# Mutational analysis of a minibinder against a DUF3768 protein

The target was a DUF3768 domain-containing protein from uncultured Tateyamaria sp. Its binding site comprised a largely hydrophobic loop and the helices and strand around it.

Target sequence: MRATARTDTRQPEYINCPVERQLIADQNDLFRRAWPLAPMLGRFKMASDIAARSGEFQLACLEAVRHYDNFTLDTDLQGTHRTGAFKVEGETVCFEISLLDETYKNRSAAPADLGKTRRVLTIYSPQDL

Starting minibinder, 63 residues in three helices: MKKSDLNLIFELKEEFESEVASKAKNIKELAEAIEKFEKKLKKEFGKNFDEVLAEYQKEIINF

In silico complex, binder last:
Amino acid sequence: MRATARTDTRQPEYINCPVERQLIADQNDLFRRAWPLAPMLGRFKMASDIAARSGEFQLACLEAVRHYDNFTLDTDLQGTHRTGAFKVEGETVCFEISLLDETYKNRSAAPADLGKTRRVLTIYSPQDL
Amino acid sequence: MKKSDLNLIFELKEEFESEVASKAKNIKELAEAIEKFEKKLKKEFGKNFDEVLAEYQKEIINF
């Protein structure tokens, strides 16, 4: 049972309300598309395997995240546009958005509330897992 | 790219955040504010905008 071993406080809780899920998806889309010009929404982070790559590779990752629209049940079970996977130079790269509170330390208690939610988008390689 | 440009974009970003904090009520208004901010940056930096933005991205991304 792989999914039950996670203890990361940034793991998203299931969102029961379809309207709230769509609102979060729209907010996640704005965040990805507008970064770095939406600093009040959150931060981007590169995991160690991506951080070790060339600047050209990293820039391609950022562009792929900005334009990403291939959300499927495999990568985005709740339809919140929280996770995705793409190719850069033939390699699979993933992203995941954590919905945190204003301190960046805890899960957001109100993830659809823009003022109370801060996002961390992590770009990572499957090999980082 | 000049250090003064990098300092200025950080100042403009803080000013933007302060102006928008009281207005972050819905996504459409926020998106419009972000578009206006981008236009302000393009006007400020002119032909240097892409270079300044790229360096700003490097400074704010977490590794």

All structures and binding effects described here were computed, and none was measured. At each step, mutations were made in the binder that was then the running best.

## Step 1: Ile27Phe + Leu41Met

In binder helix 2, Ile27 rested against target Asp26, Gln27 and Leu30, while Leu41 grazed target Leu37. The variant was a far poorer predicted binder than the start. It could not be placed reliably on the target, so no contacts were available to explain the loss.

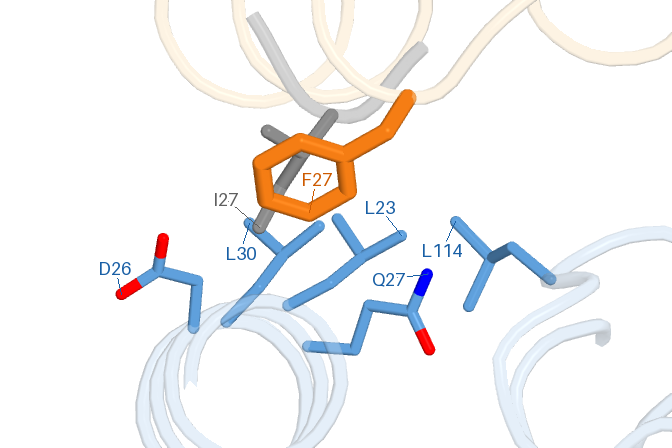
Ile27Phe (old side chain gray, new orange) beside target Leu23, Asp26, Gln27, Leu30 and Leu114 (blue). Each close-up shows one of several predicted models, with close polar atoms joined by dashes; only those that persist from model to model count as bonds in the text.

## Step 2: Ala31Leu + Phe63Tyr

Ala31, in helix 2, touched target Leu30, and the terminal Phe63 lay against target Met46 and Ala51. This pair scored about level with the start, which was retained. Tyr63 kept both partners and Leu31 only brushed target Leu30, so the larger side chains apparently added little.

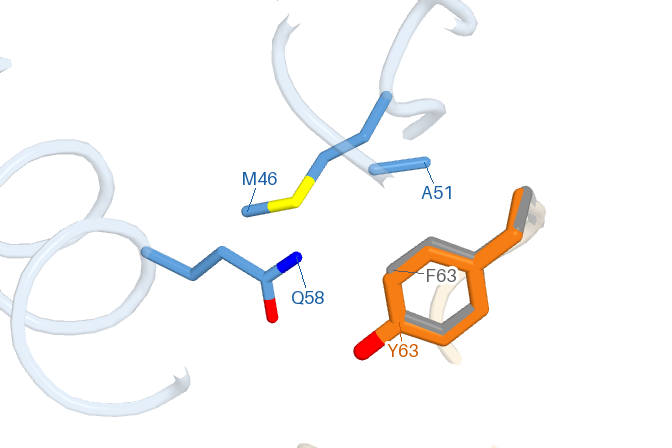
Phe63Tyr with target Met46, Ala51 and Gln58.

## Step 3: Glu17Leu + Leu30Val + Ala31Glu

Glu17, in helix 1, contacted target Pro39 and Met40. Binder Leu30 met target Leu30 and Leu41, and Ala31 shared the first of these. The combination underperformed badly in silico. Those contacts all persisted, and Val30 added target Leu114, leaving the cause unclear; placing a charged glutamate against a leucine may have been costly.

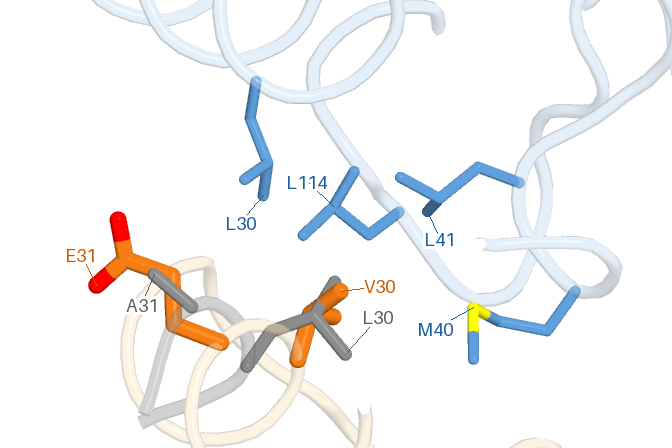
Leu30Val + Ala31Glu with target Leu30, Met40, Leu41 and Leu114.

## Step 4: Glu17Asp + Ile61Leu

These conservative mutations shortened the acid beside target Pro39 and Met40 and reshaped a helix 3 residue nestled among target Trp35, Phe44, Met46 and Leu62. The variant outperformed the start in silico and became the running best.

Leu61 kept all four partners, whereas Asp17 kept only target Pro39. Binder Lys13 gained a hydrogen bond to the backbone of target Ala38, although some packing elsewhere was lost. That bond or a better fit of leucine may have helped, but neither mutation was tested alone.

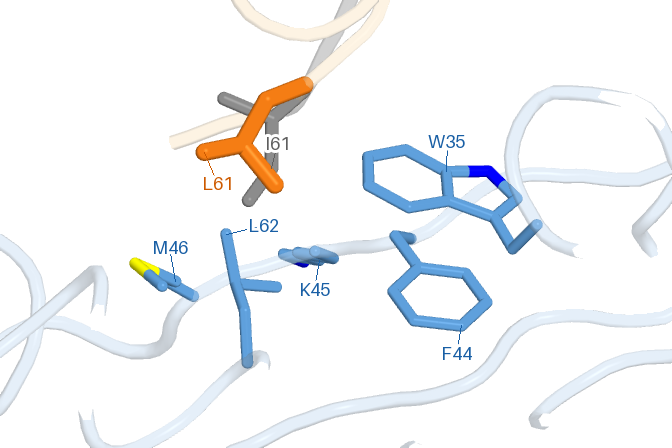
Ile61Leu with target Trp35, Phe44, Met46 and Leu62.

## Step 5: Phe37Met + Glu38Gly + Leu41Tyr

All three original residues lay in helix 2 and converged on target Leu37. The result scored far below the running best, and its docked position was uncertain. Glycine may have destabilized the helix just as the surface around that leucine was remodelled.

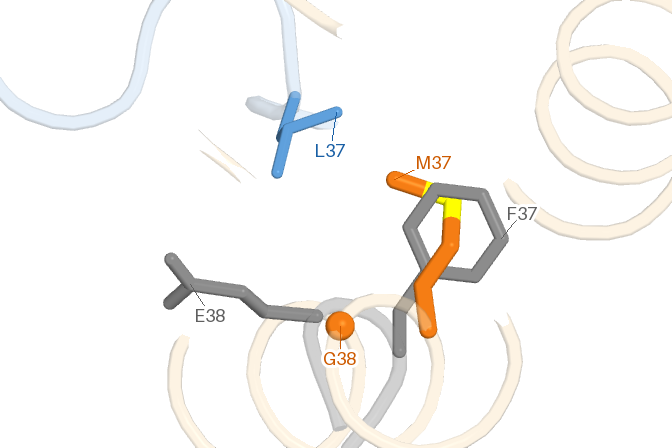
Phe37Met + Glu38Gly near target Leu37, with the variant superposed on the earlier design's pose.

## Step 6: Glu38Lys + Leu53Phe

Glu38 touched target Leu37, and Leu53, in helix 3, touched target Pro36 and Leu37. This variant was expected to be a much weaker binder. Both replacements kept their contacts, but binder Lys13 lost its hydrogen bond. The charge reversal may have been unfavorable at a site containing target Arg33 and Arg66.

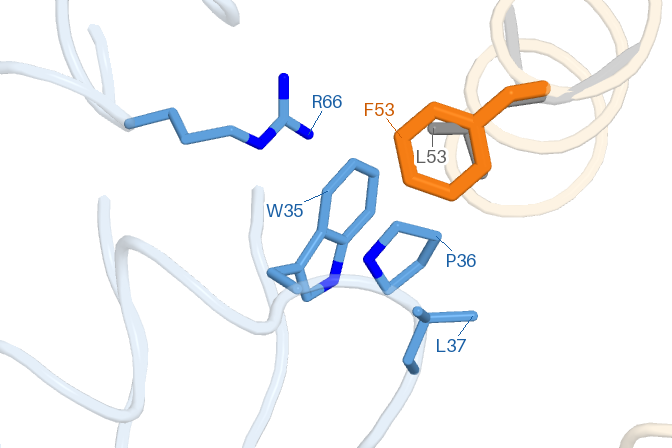
Leu53Phe with target Trp35, Pro36, Leu37 and Arg66, the old binder superposed on the new pose.

## Step 7: Lys13Val + Leu53Phe + Asn62Lys

Lys13, in helix 1, touched target Leu37 and bonded to target Ala38, while Leu53 met target Pro36 and Leu37. Asn62 made backbone hydrogen bonds with target Phe44 and Met46. Together the mutations gave a better predicted binder, and all three were carried forward.

Val13 lay against target Leu37 and Pro39, Phe53 kept both loop contacts, and Lys62 had no lasting partner. Binder Asp17 gained a hydrogen bond to the backbone of target Met40. More hydrophobic cover for the loop plausibly outweighed the lost bonds. Because Leu53Phe was accommodated here, Glu38Lys was the likelier liability in step 6.

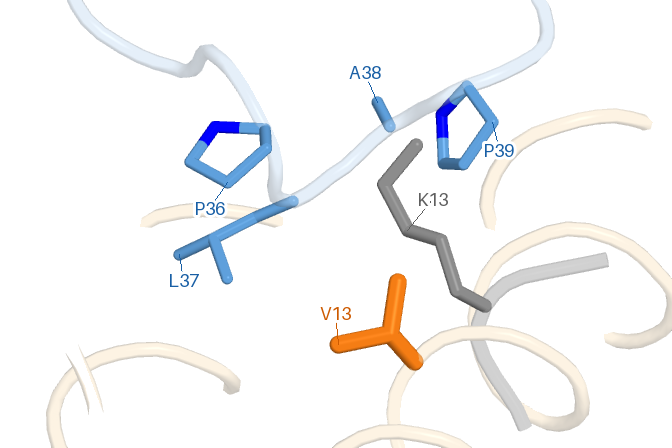
Lys13Val with target Pro36, Leu37, Ala38 and Pro39.

## Step 8: Phe16Tyr + Phe53Tyr

Hydroxyls were added to Phe16, which skimmed target Leu37, and Phe53, which covered target Pro36 and Leu37. The design scored far below the running best. Tyr53 nevertheless formed hydrogen bonds with target Arg66 and the backbone of target Trp35. The contacts did not explain the loss, though removing the hydroxyls from water may have cost more than these bonds returned.

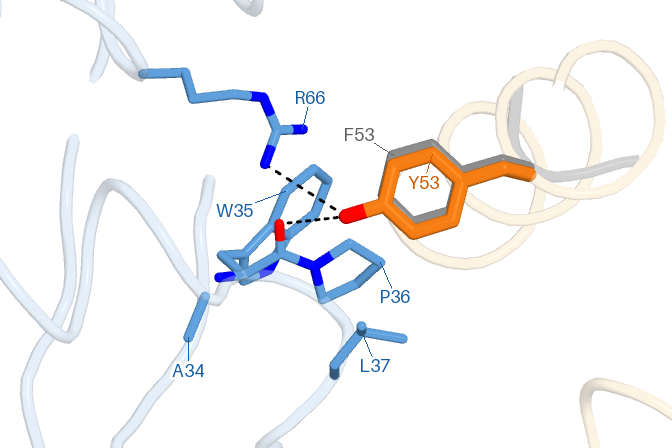
Phe53Tyr with target Trp35, Pro36, Leu37 and Arg66.

## Step 9: Ile27Leu + Lys28Glu

Ile27 contacted target Asp26, Gln27 and Leu30, whereas Lys28 had no consistent partner. Predicted binding was essentially unchanged, and the running best stood. Leu27 reproduced the contacts and Glu28 stayed disengaged, suggesting that either aliphatic isomer fitted position 27.

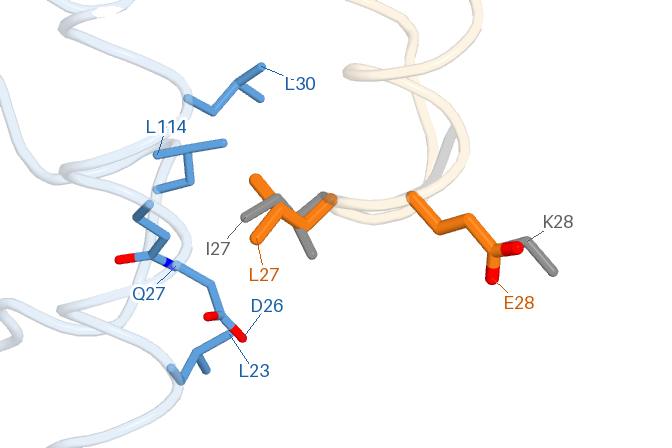
Ile27Leu + Lys28Glu with target Asp26, Gln27 and Leu30.

## Step 10: Asp17Tyr + Phe37Val

Asp17 met target Pro39 and Met40, bonding to the latter's backbone, and Phe37 leaned on target Leu37. A much poorer predicted binder resulted. Tyr17 retained the methionine contact but lost the bond and the proline, while Val37 still reached target Leu37. Either the missing bond or thinner cover of the leucine could have been responsible.

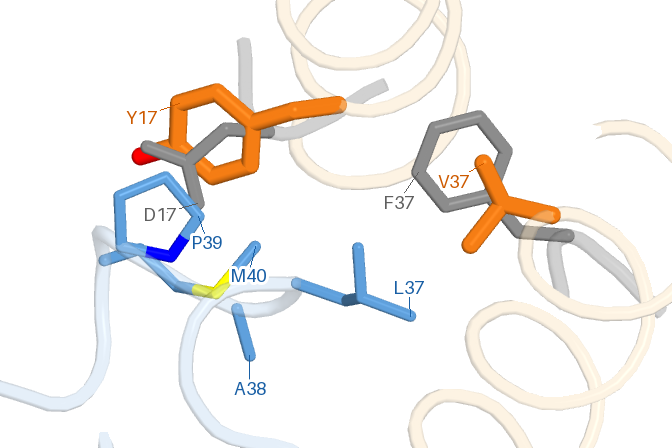
Asp17Tyr + Phe37Val with target Leu37, Ala38, Pro39 and Met40.

## Step 11: Phe37Tyr + Phe53Arg + Ile60Tyr

The original residues lined the target loop: Phe37 at its Leu37, Phe53 at its Pro36 and Leu37, and Ile60 at its Trp35 and Pro36. In silico, the variant underperformed by a wide margin. Tyr60 added target Pro39, but Tyr37 disengaged and Arg53 left the loop to lie beside target Arg66. Charge repulsion and lost hydrophobic packing probably both contributed.

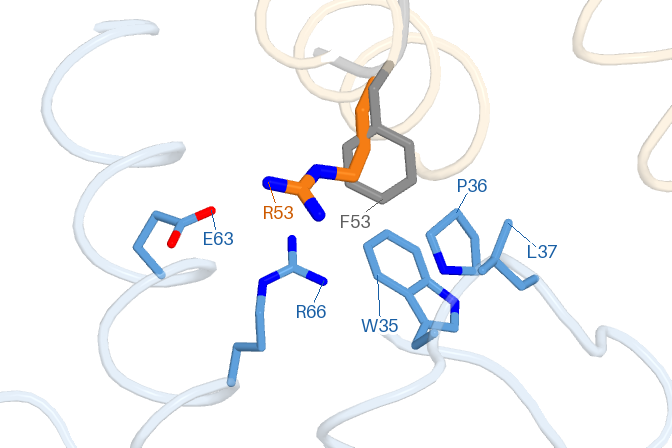
Phe53Arg with target Trp35, Pro36, Leu37, Glu63 and Arg66.

## Step 12: Gln57Phe + Leu61Phe

In helix 3, Gln57 touched target Trp35, Pro36 and Leu62, and Leu61 touched target Trp35, Phe44 and Met46. The double mutant was expected to be a far weaker binder. Both rings preserved these contacts, and Phe61 added target Lys45 and Leu62, but binder Val13 lost target Pro39. The rings may have been too bulky for the helix to seat well.

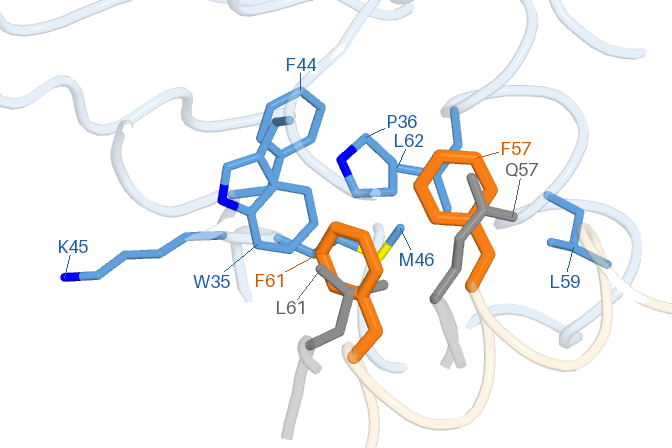
Gln57Phe + Leu61Phe with target Trp35, Pro36, Phe44, Met46 and Leu62.

## Step 13: Ile34Lys + Leu41Gln

On helix 2, Ile34 abutted target Leu30 and Ala34, and binder Leu41 met target Leu37. Their polar replacements scored far below the running best. The binder shifted, Gln41 lost contact, and Lys34 bonded to the backbone of target Arg33 while approaching the like-charged target Arg66. This face of the helix appeared to need hydrophobic residues.

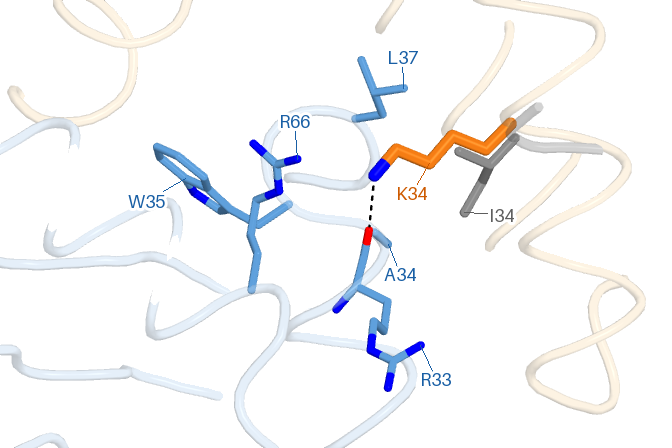
Ile34Lys with target Arg33, Ala34, Leu37 and Arg66, the old binder superposed on the new pose.

## Step 14: Leu30Phe + Tyr56Ser

Binder Leu30 sat against target Leu30 and Leu41, and Tyr56, in helix 3, against target Pro36. The pair underperformed heavily in silico. Phe30 additionally reached target Ala38, Met40 and Leu114, whereas Ser56 scarcely met the proline. Crowding at position 30 or the loss of aromatic packing at 56 could account for the result.

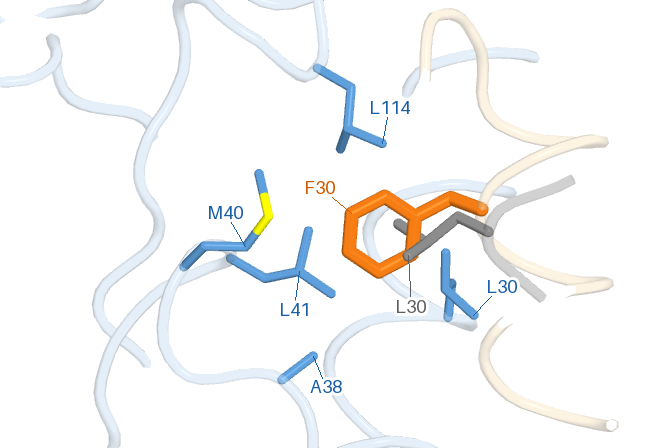
Leu30Phe with target Leu30, Ala38, Met40, Leu41 and Leu114.

## Step 15: Phe37Val + Glu38Phe

Both original residues contacted target Leu37, and Glu38 also formed a salt bridge with target Arg33. This was a poorer predicted binder. Phe38 kept the leucine contact but could not form the bridge, and Val37 hardly reached the target. The new ring seemingly did not compensate for those losses.

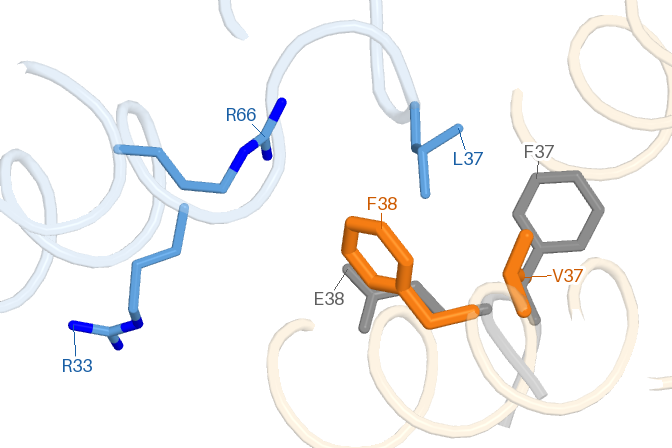
Phe37Val + Glu38Phe with target Arg33, Leu37 and Arg66.

## Step 16: Lys58Leu + Ile60Ser

In helix 3, Lys58 lacked a stable partner, while Ile60 touched target Trp35 and Pro36. The variant scored above the running best and replaced it. Leu58 engaged target Gly55 and Leu59, Ser60 kept both loop contacts, and binder Tyr56 gained a hydrogen bond to the backbone of target Pro36. Extending the hydrophobic interface onto a target helix plausibly helped, although the smaller serine may also have contributed.

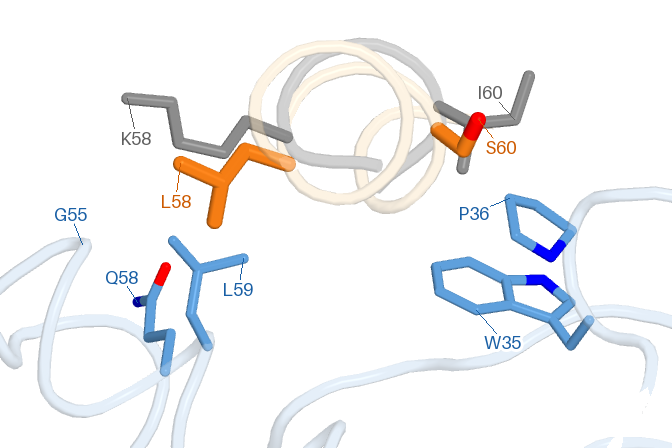
Lys58Leu + Ile60Ser with target Trp35, Pro36, Gly55, Gln58 and Leu59.

## The resulting design and the target's preferences

The overall best carried Lys13Val + Glu17Asp + Leu53Phe + Lys58Leu + Ile60Ser + Ile61Leu + Asn62Lys. It was expected to be a far stronger binder than the start, and its interface was modelled with confidence.

Final sequence: MKKSDLNLIFELVEEFDSEVASKAKNIKELAEAIEKFEKKLKKEFGKNFDEVFAEYQLESLKF

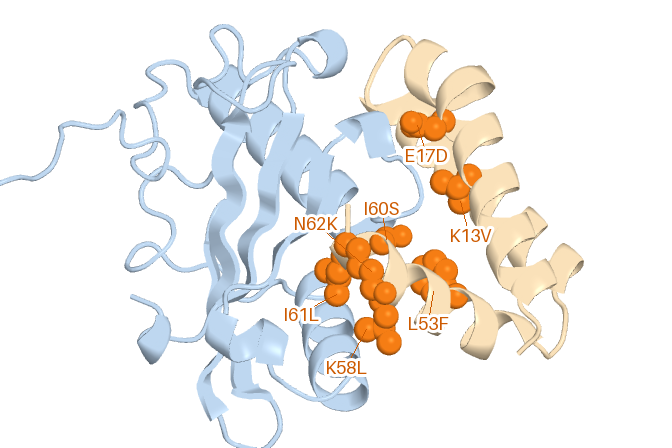
The final complex, with the target pale blue, the binder pale orange and side chains differing from the start as orange spheres.

The predictions favored a hydrophobic enclosure of target Trp35 to Pro39, built from binder Val13, Phe37, Leu41, Phe53 and Tyr56, with Gln57 and a small Ser60 alongside. Aliphatic residues flanked it: binder positions 27, 30, 31 and 34 around target Leu30, Leu58 against target Leu59, and Leu61 among target Trp35, Phe44 and Met46. Two acids were also favored, Asp17 at the backbone of target Met40 and Glu38 near target Arg33.

The predictions disfavored variants with positive charge at binder positions 34, 38 or 53, near the target's arginines. Replacement of Phe37, tyrosines at 16 and 53, and new aromatic rings at 17, 27, 30, 57 or 61 likewise accompanied poorer predicted binding, sometimes despite added contacts. Because mutations were always combined, these preferences for individual positions remained inferences.